Scientist: The target is a BMC domain-containing protein from Actinomycetes.

Target sequence: MDPMSDKARIIQEFVPGKQVTLAHIIANADQQLFAKIGLMDKTAGSVAVLTLTPGEAAIIGGDIATKSSAVQLAYVDRFSGSLLLVGQLSDIETAVRDVVDTLRDVLGFTPAPITRT

Starting binder: GKSEAEKIVEKAEELAERIEETFEEHPEEYVIVIFGDDDGGAESPAEAVAKMIEILQLIIAQVLKKEQ

The predicted pose of the binder on its target:
Amino acid sequence: MDPMSDKARIIQEFVPGKQVTLAHIIANADQQLFAKIGLMDKTAGSVAVLTLTPGEAAIIGGDIATKSSAVQLAYVDRFSGSLLLVGQLSDIETAVRDVVDTLRDVLGFTPAPITRT
Amino acid sequence: GKSEAEKIVEKAEELAERIEETFEEHPEEYVIVIFGDDDGGAESPAEAVAKMIEILQLIIAQVLKKEQ
């Protein structure tokens, strides 16, 4: 029996330095928020903000999100790891869950709780 | 302990600081911007960063309003 095989069997560990530190959904975002994003005519909908480490994960997270549901990328920043999504609440919920779960399950990120206001 | 709202506010404030710091370190390399369909979209990475910091302040304000 290979010692590496035994260690792999007991590991449900995350990759060091890879984490989601913020995953927050604004279920009913104010018009001011949409106006600041540049969506001047949008008066209703949801936004999500995520902080991902390392920052390049924002690119990966954005790709997952847009393939998951009908969300729009409003801000993607590979240096800070910022990701801002706009969409209907059900689409935002699906996209944020898929981002967090995929980063955790496929790439070994430490997840964050998905929070809502 | 801290409320859920307080934790979200701290993390949003930390993100705003992180954005500002990383932009100051990489001002000529920032290529990811806010995507808007209207004339109010960002014209430069610096403008996009400033708008994102303001967006984070609006998120914080909305979180704090809901807490009361």

Colleague: Every structure and outcome here is a prediction, with no measured affinity behind it.

Scientist: What happens if the binder's threonine 22 goes to arginine and leucine 58 to isoleucine?

Colleague: A large predicted loss. Arg22 still meets the target's Phe79 and Ser80, and Ile58, in the binder's second helix, still meets the target's Gln32, Leu33 and Lys36. The contacts leave the drop unexplained.

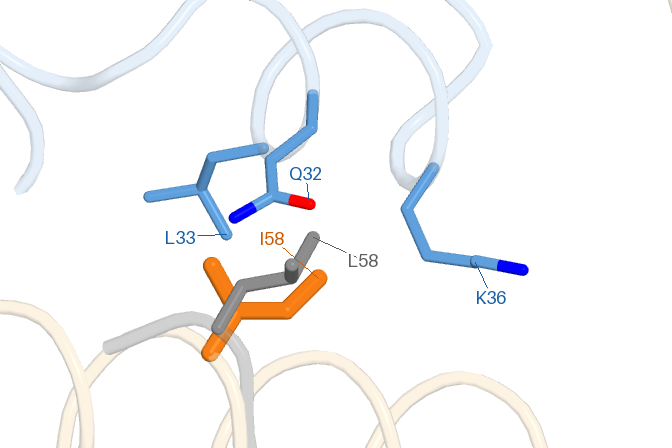
Leucine 58 to isoleucine, with the old side chain gray, the new one orange and the target's Gln32, Leu33 and Lys36 blue. Each close-up shows one of several predicted models, with close polar atoms joined by dashes; only those that persist from model to model count as bonds in the text.

Scientist: Back on the starting binder, what about leucine 15 to tyrosine, glutamate 54 to aspartate and leucine 58 to phenylalanine?

Colleague: That mutant ranks lower. Tyr15, in the first helix, hydrogen-bonds to the target's Thr21 and Leu52 backbone but leaves Ser82. Asp54 loses the salt bridge to the target's Lys36, perhaps being too short, and Phe58 trades the target's Gln32 and Lys36 for Ile26.

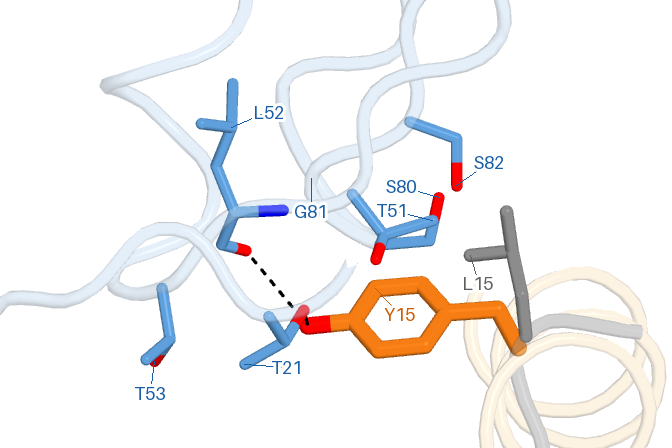
Leucine 15 to tyrosine, near the target's Thr21, Thr51, Leu52 and Ser82.

Scientist: And isoleucine 8 to valine with threonine 22 to serine?

Colleague: A predicted gain, making this the best design so far. Both smaller first-helix residues keep their target partners: His24 and Thr115 for Val8, Phe79 and Ser80 for Ser22. The binder's loop also adds a backbone hydrogen bond from Gly36 to the target's Ile37. The trimming may ease the fit, but neither swap can be credited alone.

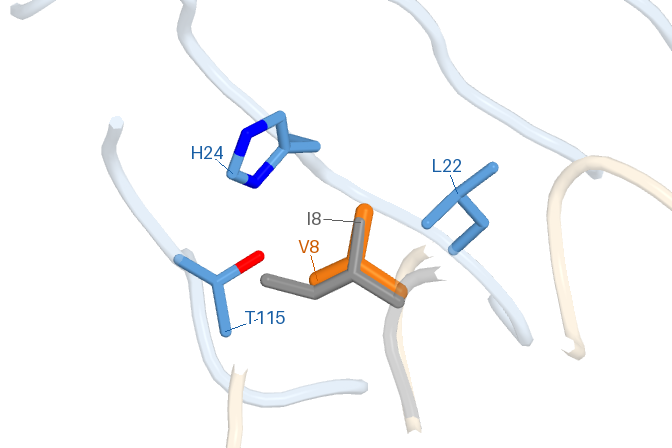
Isoleucine 8 to valine, beside the target's Leu22, His24 and Thr115.

Scientist: Building on that, glutamate 4 to aspartate and leucine 15 to aspartate?

Colleague: The pair is computed to be strongly unfavorable, and the binder cannot be placed reliably. Glu4 only grazed the target's Thr115, whereas Leu15 lay against its Thr51 and Ser82. Burying a charge on those strands would probably be costly.

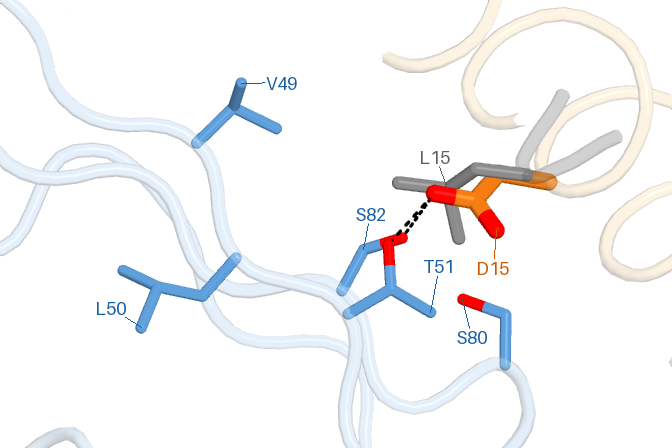
Leucine 15 to aspartate, with the target's Val49, Thr51 and Ser82.

Scientist: Suppose it's glutamate 4 to aspartate, leucine 15 to phenylalanine and alanine 48 to leucine?

Colleague: It ranks far lower, again with an uncertain pose. Phe15 is hydrophobic but may fit less well than leucine. Leu48 adds bulk where alanine skimmed the target's Tyr75, and Asp4 appears in both mutants, so the cause is open.

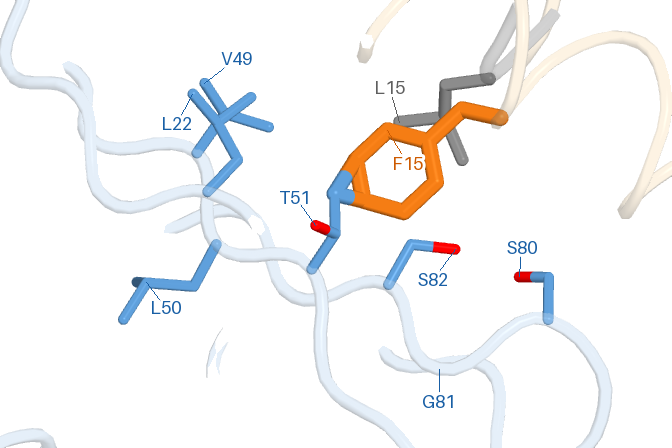
Leucine 15 to phenylalanine, near the target's Leu22, Thr51 and Ser82.

Scientist: How about isoleucine 19 to leucine and isoleucine 59 to leucine?

Colleague: The predicted loss is large. Leu19 keeps the target's Ser80 and adds Tyr75. Leu59 keeps the target's Ile26 and Val49 but loses Leu33, and the binder's loop changes backbone partners. That hydrophobic patch may be sensitive to where a side chain branches.

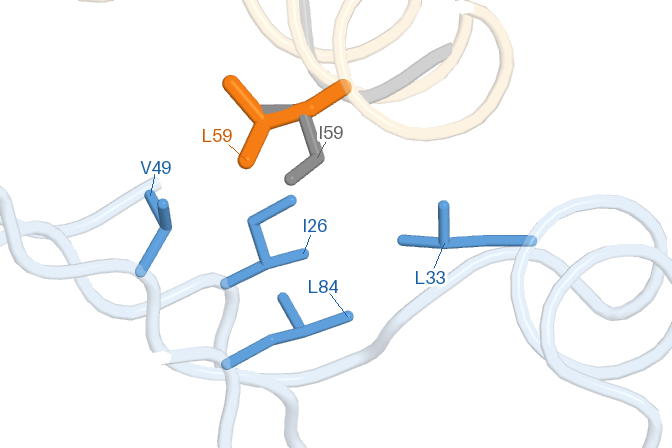
Isoleucine 59 to leucine, among the target's Ile26, Leu33, Val49 and Leu84.

Scientist: What of leucine 58 to asparagine with isoleucine 59 to leucine?

Colleague: That is computed to be highly unfavorable. Leu58 rested against the target's Gln32, Leu33 and Lys36, while Asn58 only brushes Leu33. Leu59 again lets go of the target's Leu33, so that nonpolar side chain likely ends up poorly covered.

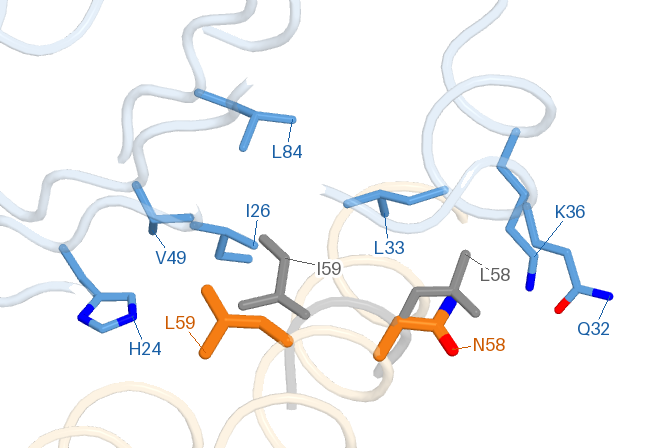
Leucine 58 to asparagine and isoleucine 59 to leucine, facing the target's Ile26, Gln32, Leu33 and Lys36.

Scientist: Next, glutamate 4 to glutamine, phenylalanine 35 to tryptophan and methionine 52 to phenylalanine?

Colleague: This one ranks much lower. Gln4 settles against the target's Thr115, and Phe52 adds the target's Ser82 to Tyr75 and Leu84. In the loop, Trp35 keeps its backbone bond to the target's Ala74 but leaves Ile37 and Tyr75, and nearby backbone bonds disappear. The bulkier side chains may displace the loop.

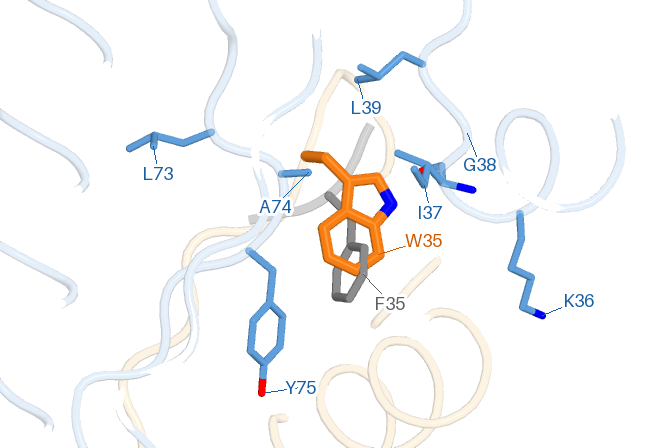
Phenylalanine 35 to tryptophan, by the target's Ile37, Ala74 and Tyr75.

Scientist: And leucine 58 to phenylalanine, valine 63 to alanine and lysine 65 to methionine?

Colleague: A steep predicted loss. Phe58 again abandons the target's Gln32 and Lys36 for Ile26. Ala63 loses valine's light touch on the target's His24 and Thr117, and uncharged Met65 cannot keep the salt bridge to its Asp30. Together these probably loosen the second helix's hold.

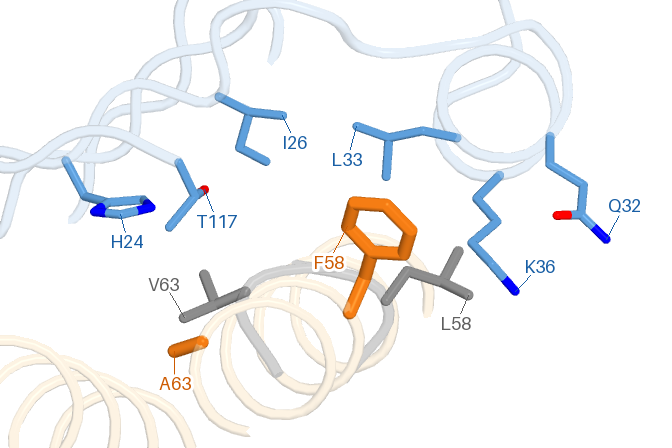
Leucine 58 to phenylalanine and valine 63 to alanine, with the target's His24, Ile26, Leu33, Lys36 and Thr117.

Scientist: What about arginine 18 to glutamine, isoleucine 34 to lysine and valine 49 to threonine?

Colleague: The mutant ranks far below the best design so far. Arg18 hydrogen-bonded to the target's Thr53 and Ser80 backbone, and Gln18 does neither, plausibly for lack of reach. Lys34 loses a backbone bond to the target's Tyr75, which Thr49 only skims, as valine did.

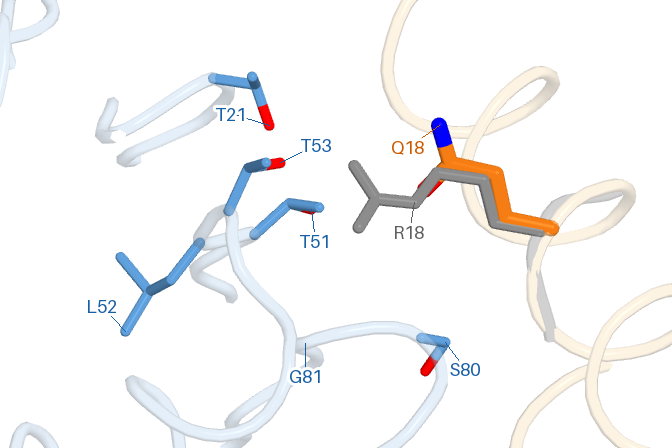
Arginine 18 to glutamine, near the target's Thr51, Thr53 and Ser80.

Scientist: Now valine 33 to glutamate, aspartate 38 to leucine and aspartate 39 to asparagine?

Colleague: These loop swaps are computed to be favorable, and become part of the best design so far. Val33 touched the target's Tyr75; Glu33 instead meets the target's Ile59, forms a salt bridge with Arg78 and bonds to Val76 backbone to backbone. Asp38 sat near the target's like-charged Asp41; Leu38 gives up aspartate's backbone bonds and lies against the target's Leu39 and Ala74. Asn39 gains a backbone bond to the target's Ile37. Better charge matching may help, though no swap is isolated.

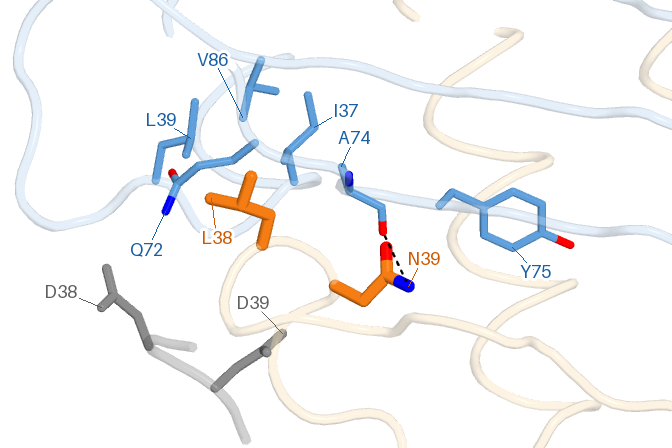
Aspartate 38 to leucine and aspartate 39 to asparagine, with the old binder overlaid on the new pose near the target's Ile37, Leu39 and Ala74.

Scientist: From there, arginine 18 to tyrosine, isoleucine 19 to serine and isoleucine 34 to arginine?

Colleague: A large predicted loss, with no trustworthy pose. The swaps remove the arginine bonded to the target's Leu52, Thr53 and Ser80, and the isoleucines covering its Ser80, Ser82 and Leu73. Losing polar and nonpolar anchors together may be too much.

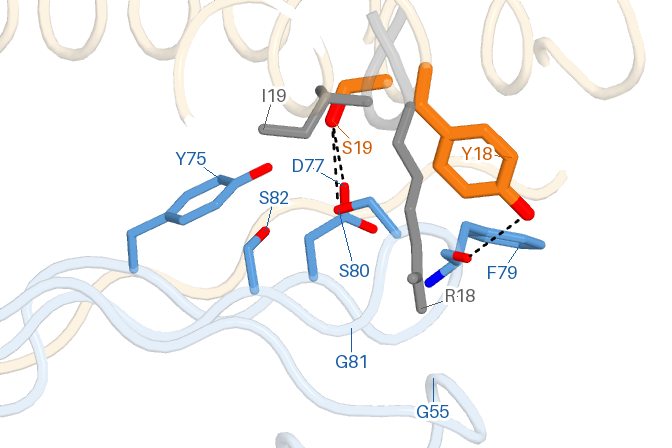
Arginine 18 to tyrosine and isoleucine 19 to serine, near the target's Phe79, Ser80 and Ser82.

Scientist: Or glutamate 4 to histidine, leucine 15 to threonine and leucine 38 to tyrosine?

Colleague: It ranks far lower. His4 stays against the target's Thr115. Thr15 hydrogen-bonds to the target's Thr51 but loses leucine's packing there and on Ser82, while Tyr38 comes away from the target's Leu39 and Ala74. A hydrogen bond seems poor compensation for that lost packing.

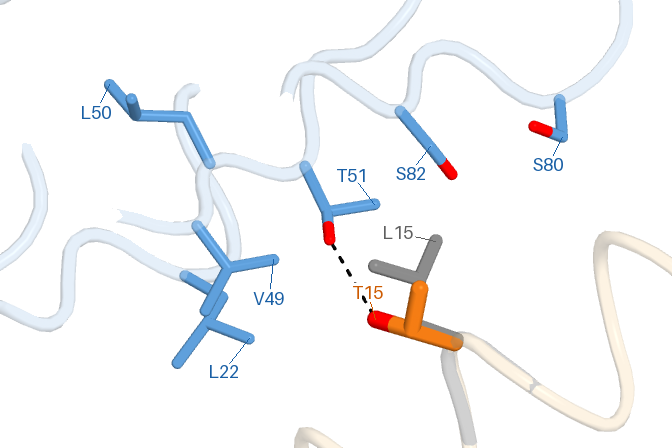
Leucine 15 to threonine, beside the target's Thr51 and Ser82.

Scientist: What do proline 27 to lysine and lysine 51 to methionine do?

Colleague: The ranking is essentially unchanged, and neither swap is kept. Loop position 27 has no lasting target contact either way. Met51 drops lysine's contact with the target's Lys36, which suggests that contact matters little.

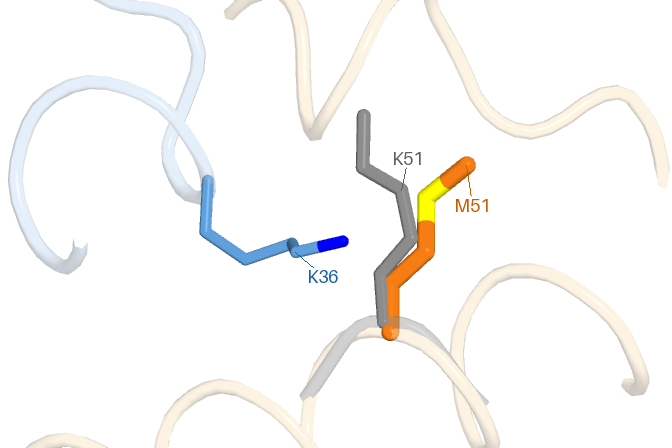
Lysine 51 to methionine, near the target's Lys36.

Scientist: And tyrosine 30 to serine, alanine 48 to threonine and methionine 52 to leucine?

Colleague: The set is computed to be very unfavorable. Tyr30 hydrogen-bonded to the target's Asp77 and lay against Phe79, while little Ser30 just grazes Phe79. Leu52 keeps the target's Tyr75 but loses Leu84, and Thr48 remains marginal. The binder's Glu33 also loses its salt bridge, so the loop's grip probably suffers.

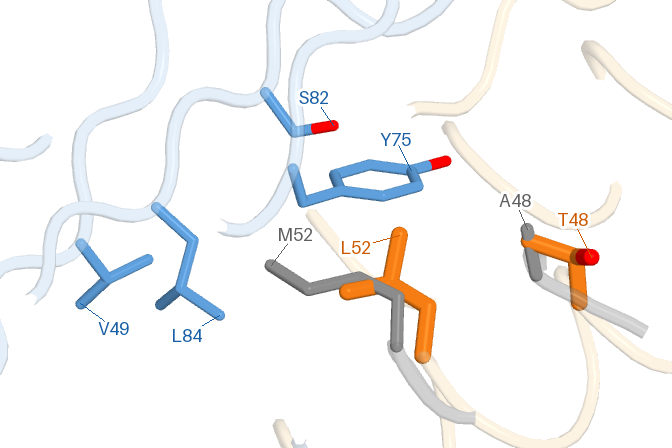
Methionine 52 to leucine and alanine 48 to threonine, by the target's Tyr75 and Leu84.

Scientist: How do valine 49 to alanine and glutamate 54 to tyrosine fare?

Colleague: They bring a predicted loss. Ala49 skims the target's Tyr75 as before. Tyr54 still touches the target's Lys36 but forms no salt bridge. Asp54 lost that bridge too, so glutamate's charge and length may both count.

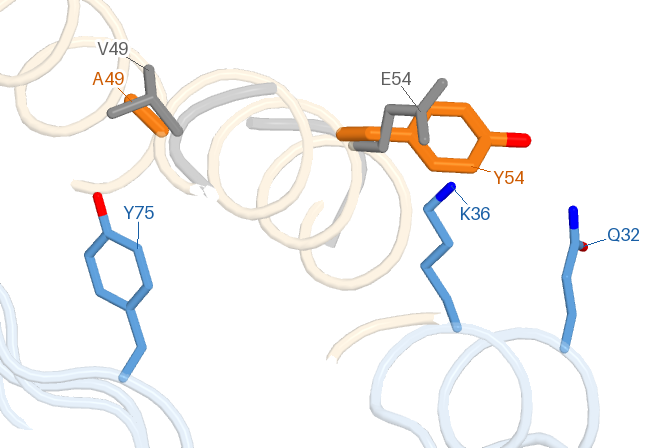
Glutamate 54 to tyrosine and valine 49 to alanine, with the target's Gln32, Lys36 and Tyr75.

Scientist: What about valine 8 to asparagine, asparagine 39 to tryptophan and valine 63 to threonine?

Colleague: That mutant ranks much lower. Asn8 hydrogen-bonds to the target's Thr115 but leaves His24, which Thr63 now only brushes. Trp39 trades the backbone bond with the target's Ile37 for contact with Ala74. The target's His24 may prefer nonpolar neighbors.

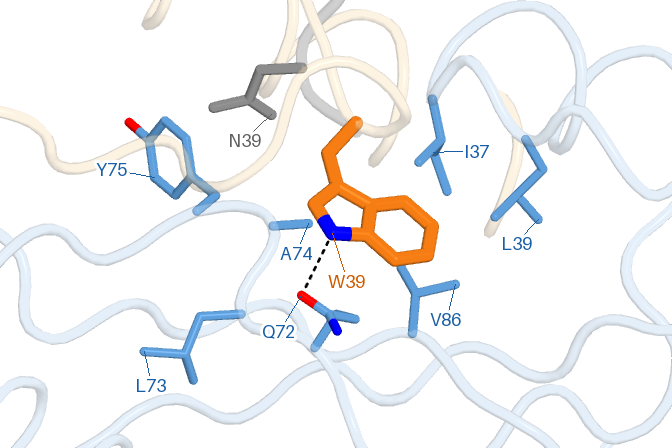
Asparagine 39 to tryptophan, near the target's Ile37, Leu39 and Ala74.

Scientist: Which design comes out best overall?

Colleague: The one carrying Val8, Ser22, Glu33, Leu38 and Asn39. It ranks higher than the start, and its interface is predicted with confidence.

Final binder: GKSEAEKVVEKAEELAERIEESFEEHPEEYVIEIFGDLNGGAESPAEAVAKMIEILQLIIAQVLKKEQ

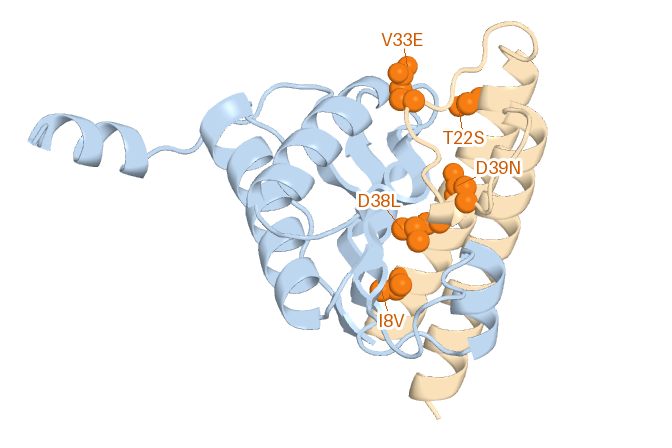
The final complex, with the target pale blue, the binder pale orange and the side chains that differ from the start as orange spheres.

Scientist: So what does this target want from a binder?

Colleague: The predictions favor aliphatic side chains of the right shape on both helices, though the swaps came in groups, so each preference is an inference. The first helix does best with Val8 against the target's His24, Leu15 on its Thr51 and Ser82, and Ile19 and a small Ser22 by its Ser80. The second does best with Met52, Ile55, Leu58 and Ile59 covering the target's Ile26, Leu33, Ile37, Tyr75 and Leu84.

They also favor polar side chains that reach their partners: the binder's Arg18 to the target's Thr53, Tyr30 to Asp77, Glu33 to Arg78, Glu54 to Lys36 and Lys65 to Asp30. The binder's loop should keep its backbone bonds to the target, with Leu38 against the target's Leu39 and Ala74.

They argue against aromatic or polar replacements for the binder's Leu15 and Leu58, exchanging leucine and isoleucine at 58 or 59, bulkier rings at loop positions 35, 38 and 39, and an acidic side chain beside the target's Asp41.